Substitutions in an antibody Fv modelled against CusF

The target was the copper-binding protein CusF from Alphaproteobacteria, or possibly one domain of it. The site combined a stretch of strand surface with neighbouring loops rich in proline and glycine. Every structure and outcome described here was computed, and no affinity was measured.

Target sequence: MKGMSGMAGMDKKAPAAKTGQGVGVITAIDAKANKLTIQHGPIPAVGWPAMTVAFKANPPTLLRGLRVGQRIGFDVKTQGMAAEVTAVRPQ

Starting Fv: VH: EVQLLESGPELVRLGASVKVSCKASGYTSPLDVDYWVKQSHGKSLEWIGYIDPDFGIISYNQKFKGKATLTVDKSSSTAFMHLNSLTSEDSAVYYCARHVARPLTGRAVWYWGQGTSVTVSS VL: DIVMTQAAPSVPVTPGESVSISCRSSKSLLLPLYMFSLYWFLQRPGQSPQLLIYRASNRASGVPDRFSGSGSGTAFTLRISKVEAEDVGVYYCMQDLGGRLTFGGGTKLDVK

The predicted pose of the binder on its target:
Amino acid sequence: MKGMSGMAGMDKKAPAAKTGQGVGVITAIDAKANKLTIQHGPIPAVGWPAMTVAFKANPPTLLRGLRVGQRIGFDVKTQGMAAEVTAVRPQ
Amino acid sequence: EVQLLESGPELVRLGASVKVSCKASGYTSPLDVDYWVKQSHGKSLEWIGYIDPDFGIISYNQKFKGKATLTVDKSSSTAFMHLNSLTSEDSAVYYCARHVARPLTGRAVWYWGQGTSVTVSS
Amino acid sequence: DIVMTQAAPSVPVTPGESVSISCRSSKSLLLPLYMFSLYWFLQRPGQSPQLLIYRASNRASGVPDRFSGSGSGTAFTLRISKVEAEDVGVYYCMQDLGGRLTFGGGTKLDVK
Repeated sequence: MKGMSGMAGMDKKAPAAKTGQGVGVITAIDAKANKLTIQHGPIPAVGWPAMTVAFKANPPTLLRGLRVGQRIGFDVKTQGMAAEVTAVRPQ
Repeated sequence: EVQLLESGPELVRLGASVKVSCKASGYTSPLDVDYWVKQSHGKSLEWIGYIDPDFGIISYNQKFKGKATLTVDKSSSTAFMHLNSLTSEDSAVYYCARHVARPLTGRAVWYWGQGTSVTVSS
Repeated sequence: DIVMTQAAPSVPVTPGESVSISCRSSKSLLLPLYMFSLYWFLQRPGQSPQLLIYRASNRASGVPDRFSGSGSGTAFTLRISKVEAEDVGVYYCMQDLGGRLTFGGGTKLDVK
């Protein structure tokens, strides 16, 4: 789901969304919080170096069948400090 | 701890090619990213590109596309940088460097080879 | 590319004194969790660079606590308290956003 937050009552323009593709290893899964933590290499399209980030999964069903330690490719969408994984591919 | 050992100094002719190697030993991780950096005499450091051998990703500084080619031999834990069509502007010290993607233990995030001096002569 | 600027090409210092080395970037280096894509290296004469500070403020393993990093956004500082003779060399700042590295021009610490 690609929603721009804060449409009602906003008095400033939201940061531009960026999308990209990364590769990495899953280091944590918190299904209750809908979070997927990935230790990943650089993601040039979103301006990130190699680092570890906890992502919101969108849709949350992406978390099904994933395991800690699994090597994945993934699609990411960032907006300001927010980050979502929008696709996951086993490696 | 990672140790990076580069090949020794090279004296090469204008228009020739050179291949610099970087052998990794000690602790390594499948998420280590191997970087190449140029330092011309009396100047700062300039990024050439990186290679992630475990995921098959290569990225170049646009300035070095067509000049540098990065490869890895995984079986020997050795990265290579090939420089073609050498000119005097290619004379420099070339470093390999490795970024540990995750500083879980507070360990150093960047390791460097000792540098390879390349001198291009006419 | 992100330009990294170290305005001072050299700084003379006497052992036991403290010194600060400045670095500015042409673009914010902000990452999630208030981290910054900024590193400090020391290159001693005839040697390769050695990591001192990662992500702006974190000392690398084995680096004495007389070295500290600070700053945010586009302005960063390396502080060396109680400078020792072995601290001689050139100090570089670096950023790694997007996996693309750029370095400052270096600041030589000239220890008497």

Numbering ran sequentially along each chain. At the start, heavy-chain L31, F55 and I57 covered the strand surface around target V23 and V25, and heavy-chain Y50 rested on target P42. The light chain met the loop from target G47 to A50 and the adjoining M51. Each step was compared with the parent, meaning the best design up to that point.

Step 1. With heavy-chain V33I, in CDR-H1, the modelled interface improved. Valine had only grazed target P42, whereas isoleucine packed against it. The extra carbon probably closed a small gap beside the nonpolar proline ring while preserving the branched shape of valine. The substitution was carried forward.

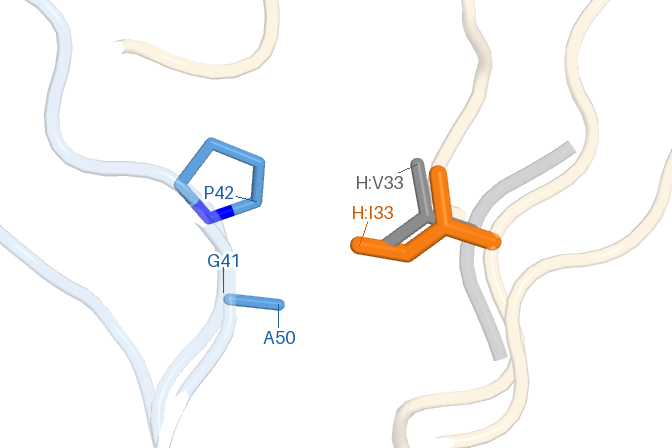
Heavy-chain V33I near target G41, P42 and A50, with the old side chain in gray, the new one in orange and target residues in blue. Throughout, dashed lines are the polar contacts of just the one model drawn; only those that persist from model to model count as bonds in the text.

Step 2. Light-chain L31F, in CDR-L1, gave a predicted loss. Phenylalanine packed on target P49 and M51 just as leucine had, but light-chain D96 lost its contact with P49. The larger, flat ring reached no new partner and may have fitted this patch less well than an aliphatic side chain. The parent was kept.

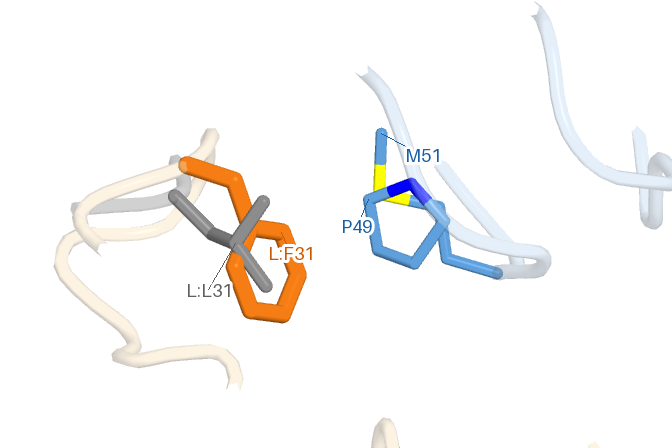
Light-chain L31F beside target P49 and M51.

Step 3. Light-chain D96A, in CDR-L3, was computed to be unfavorable. Aspartate had packed against target P49, which the shorter alanine hardly reached, and light-chain P32 also came off target M51. Heavy-chain A101 gained packing on target A50 and M51, and heavy-chain R102 formed a backbone hydrogen bond with target T52, yet these did not compensate. Despite its charge, the aspartate seemed useful for filling space beside the proline, and it stayed.

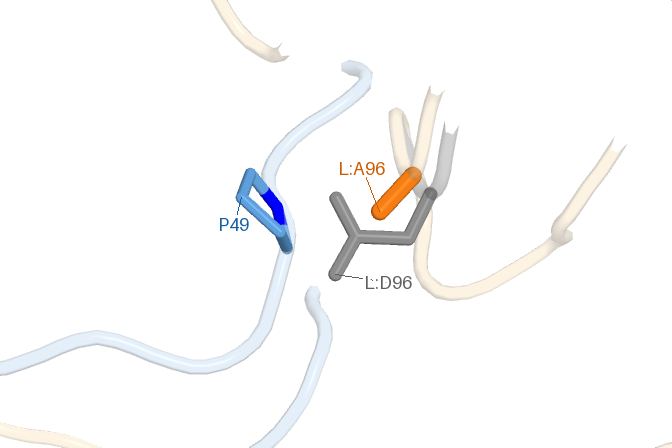
Light-chain D96A beside target P49.

Step 4. Heavy-chain Y35R and light-chain G98S were made together, and predicted binding was weaker. The tyrosine, in CDR-H1, had brushed target P42, while arginine found no stable partner. The glycine, in CDR-L3, had hydrogen-bonded backbone to backbone with target G47 and W48; serine instead packed on target P44. Heavy-chain A101 gained packing, but heavy-chain F55 left target Q91 and light-chain D96 left target P49. The lost backbone pairing was a plausible cause, although the effects of the two substitutions could not be separated. Neither was retained.

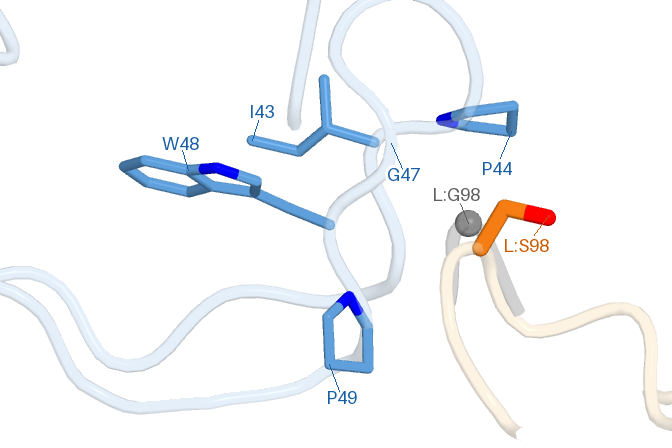
Light-chain G98S near target I43, P44, G47, W48 and P49.

Step 5. When heavy-chain Y50L was combined with light-chain G98D, the modelled interface deteriorated sharply. In the parent, the CDR-H2 tyrosine lay on target P42 and the glycine paired with the target backbone. The variant could not be placed on the target with confidence, so its contacts offered no explanation. Removing an aromatic ring from a proline or bringing a charge close to backbone carbonyls could each have been costly. The parent stood.

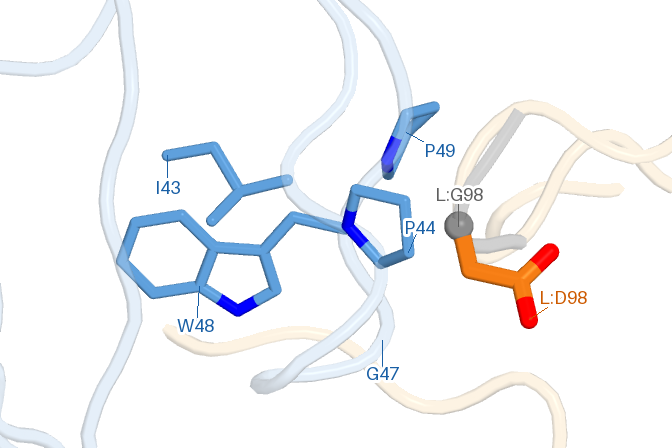
Light-chain G98D with target I43, P44, G47, W48 and P49.

Step 6. Light-chain G98W alone produced a large predicted loss. Tryptophan packed on target P44 and G47, hydrogen-bonded to the P44 backbone and kept the backbone bond with G47, but the bond with target W48 disappeared. Added contact therefore did not mean a better fit. Glycine, having no side chain, probably allowed a close approach or a backbone conformation that the bulky residue could not match. The substitution was dropped.

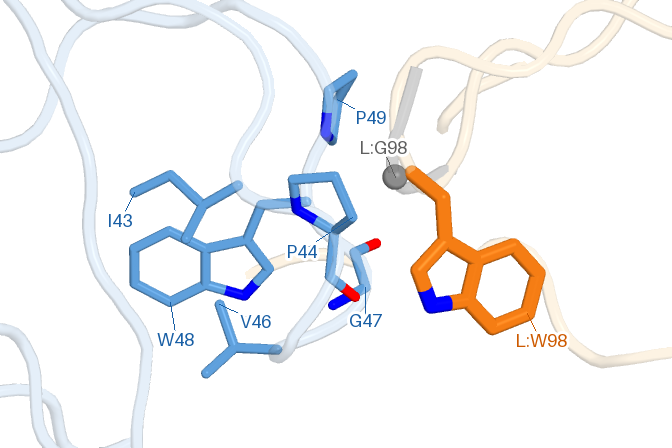
Light-chain G98W among target I43, P44, V46, G47, W48 and P49.

Step 7. Predicted binding was much weaker with light-chain G98N. Asparagine packed on target P44 and G47 but lost the backbone bonds with G47 and W48. A new salt bridge from heavy-chain D54 to target R71, and packing of light-chain L97 on G47, did not offset this. Since a modest polar residue also fared badly, the position appeared to need glycine itself, which was kept.

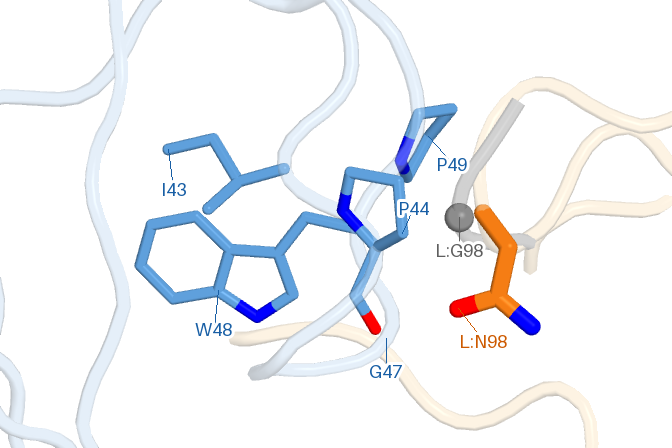
Light-chain G98N near target I43, P44, G47, W48 and P49.

Step 8. Heavy-chain F55L, in CDR-H2, was computed to be strongly unfavorable. Phenylalanine had spread across target V23, G24, R71 and Q91, whereas leucine touched only V23. Hydrophobicity alone was evidently insufficient. A broad ring can lie over the flat surface left by a glycine and against the long side chains of arginine and glutamine, which likely explained the difference. The parent was unchanged.

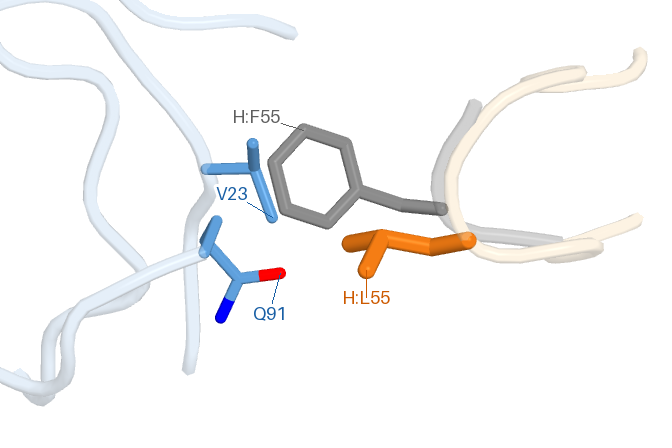
Heavy-chain F55L with target V23 and Q91, the old binder laid onto the new pose.

Step 9. Heavy-chain R102G, in CDR-H3, brought a predicted gain. Arginine had made no lasting contact with the target, while glycine formed a backbone-to-backbone hydrogen bond with target T52. Heavy-chain A101 also gained a backbone hydrogen bond to T52 and packing on target A50, and heavy-chain L104 packed on target M51. Removing a long, unpartnered side chain and adding flexibility probably let the loop settle against the strand. This design became the parent.

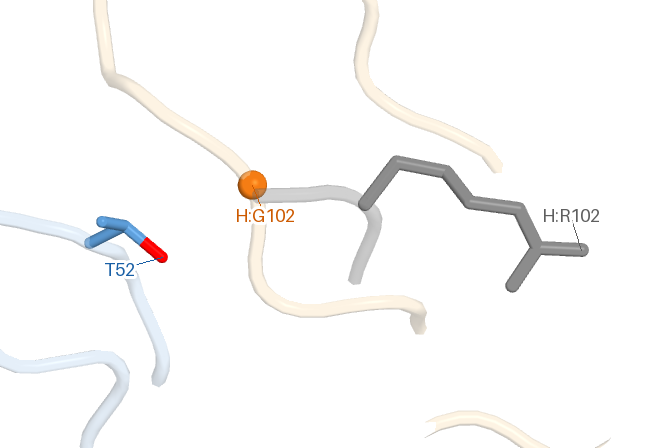
Heavy-chain R102G beside target T52.

Step 10. After light-chain P32I, in CDR-L1, the modelled interface deteriorated. Proline had packed on target W48, but isoleucine lay against target M81 instead, as did light-chain L33. The salt bridge between heavy-chain D54 and target R71 appeared again, while heavy-chain P103 lost its packing on target T52. Proline rings often sit well against tryptophan, and the M81 contacts seemed a poor exchange. Proline was retained.

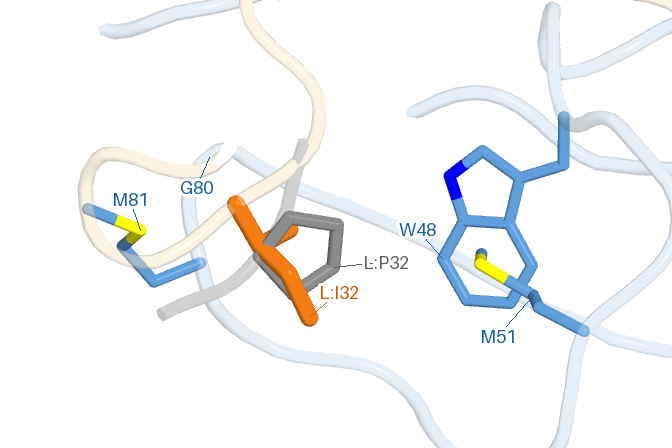
Light-chain P32I near target W48, M51, G80 and M81.

Step 11. Heavy-chain Y50W together with light-chain D96G led to a large predicted loss. Tryptophan packed on target P42 as tyrosine had, but glycine gave up nearly all of the aspartate's contact with target P49. Heavy-chain A101 also lost its backbone bond to target T52. The result agreed with the cost of shortening D96 in step 3, though the larger ring may have contributed too. Both substitutions were discarded.

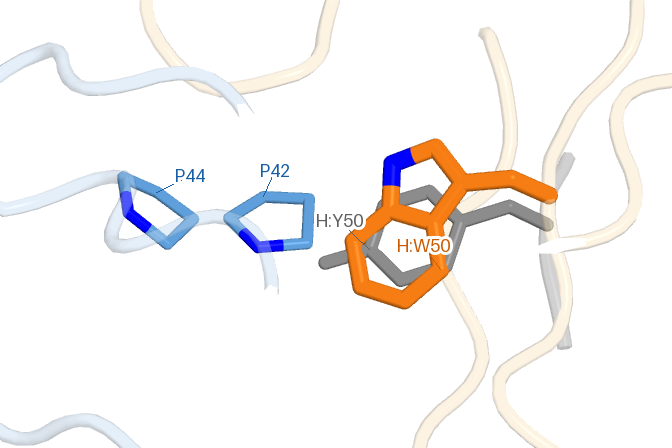
Heavy-chain Y50W beside target P42 and P44.

Step 12. Light-chain P32G made predicted binding much weaker. The packing on target W48 vanished, glycine only skimmed target M81, and heavy-chain L104 came away from target M51. Glycine offered neither the nonpolar surface of proline nor its restraint on the backbone, which may explain a steeper loss than with isoleucine. The parent stayed in place.

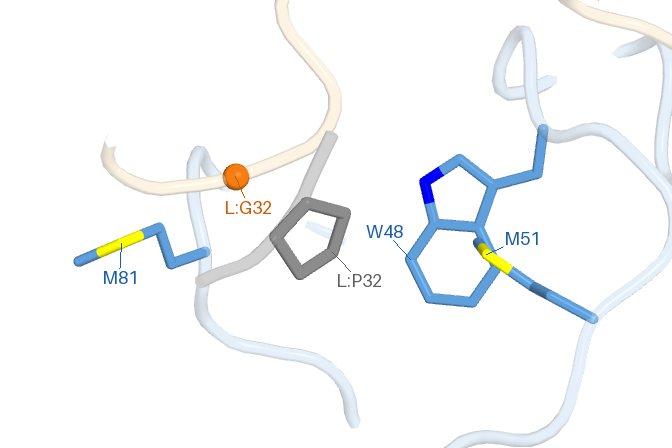
Light-chain P32G near target W48, M51 and M81.

Step 13. With heavy-chain L31I and A101T together, the modelled interface improved. In CDR-H1, isoleucine kept the leucine's packing on target Q39 and H40 and added target G24. In CDR-H3, threonine kept the alanine's backbone bond to Q39 and packing on target A50, and added a side-chain hydrogen bond to Q39, while giving up target M51 and T52. Nearby, heavy-chain H99 reached A50, heavy-chain P103 moved from T52 to target T27, and heavy-chain L104 left M51. Heavy-chain G102 still bonded to T52 through its own backbone, though no longer to the target's backbone. A hydroxyl suits a glutamine amide, but neither substitution was tested alone, so the gain belonged to the pair. Both were carried forward.

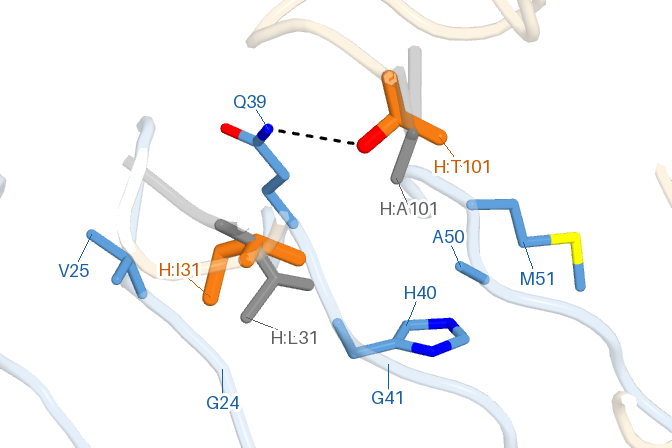
Heavy-chain A101T and L31I with target G24, V25, Q39, H40, G41, A50 and M51.

Step 14. The pairing of light-chain P32S and G98E was computed to be unfavorable. Serine lost the proline's packing on target W48 and M51 and scarcely met target M81. Glutamate packed on target P44 and G47 and kept the backbone bond with W48, but lost the one with G47. Heavy-chain T101 also left target A50. Both positions had been sensitive on their own, so either could have caused the loss. Neither substitution was kept.

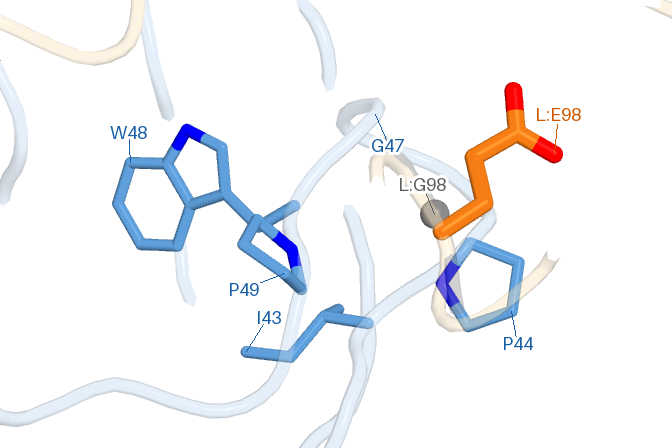
Light-chain G98E near target I43, P44, G47, W48 and P49.

Step 15. Heavy-chain D52F, in CDR-H2, left predicted binding about the same. Aspartate had only grazed target V23, while phenylalanine packed on V23 and target G41. The contacts did not explain why this extra packing brought no gain. The parent was retained.

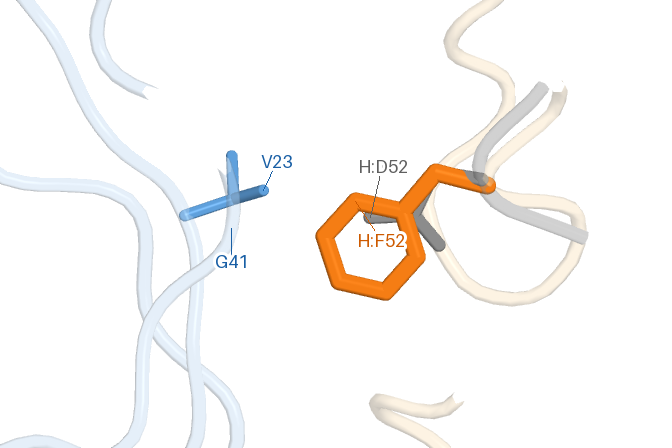
Heavy-chain D52F beside target V23 and G41.

Step 16. With light-chain L31I, the modelled interface was essentially unchanged. Isoleucine packed on target P49 and M51 like leucine, and light-chain D96 lost its contact with P49. That contact had also gone in step 2, so its loss alone probably did not account for the result with phenylalanine; side-chain size or shape was a likelier cause. Leucine stayed.

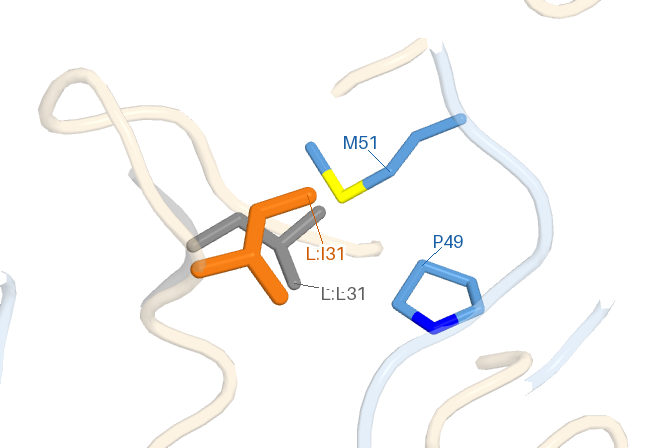
Light-chain L31I beside target P49 and M51.

The best design was the one from step 13, carrying heavy-chain L31I, V33I, A101T and R102G with the original light chain. Its interface was modelled with confidence, and its predicted binding was much stronger than at the start.

Final Fv: VH: EVQLLESGPELVRLGASVKVSCKASGYTSPIDIDYWVKQSHGKSLEWIGYIDPDFGIISYNQKFKGKATLTVDKSSSTAFMHLNSLTSEDSAVYYCARHVTGPLTGRAVWYWGQGTSVTVSS VL: DIVMTQAAPSVPVTPGESVSISCRSSKSLLLPLYMFSLYWFLQRPGQSPQLLIYRASNRASGVPDRFSGSGSGTAFTLRISKVEAEDVGVYYCMQDLGGRLTFGGGTKLDVK

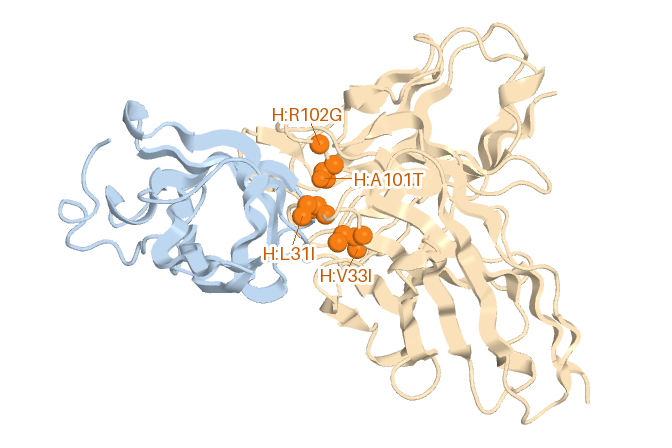
The final complex, with the target in pale blue, the binder in pale orange and side chains that differ from the start as orange spheres.

Overall, the predictions favored nonpolar packing on the target's strands and prolines, combined with close backbone approaches. On the heavy chain, that meant a broad aromatic F55 over target V23, G24, R71 and Q91, and I33 alongside Y50 on target P42. They also favored a flexible G102 near target T52 and, as a pair, aliphatic I31 and hydroxyl-bearing T101 around target Q39. On the light chain, they favored G98 against the backbone of target G47 and W48, P32 on W48, leucine or isoleucine at 31 over target P49 and M51, and D96 beside P49. They argued against any of the tested side chains at light-chain 98, replacing light-chain P32, shrinking heavy-chain F55 or light-chain D96, and phenylalanine at light-chain 31.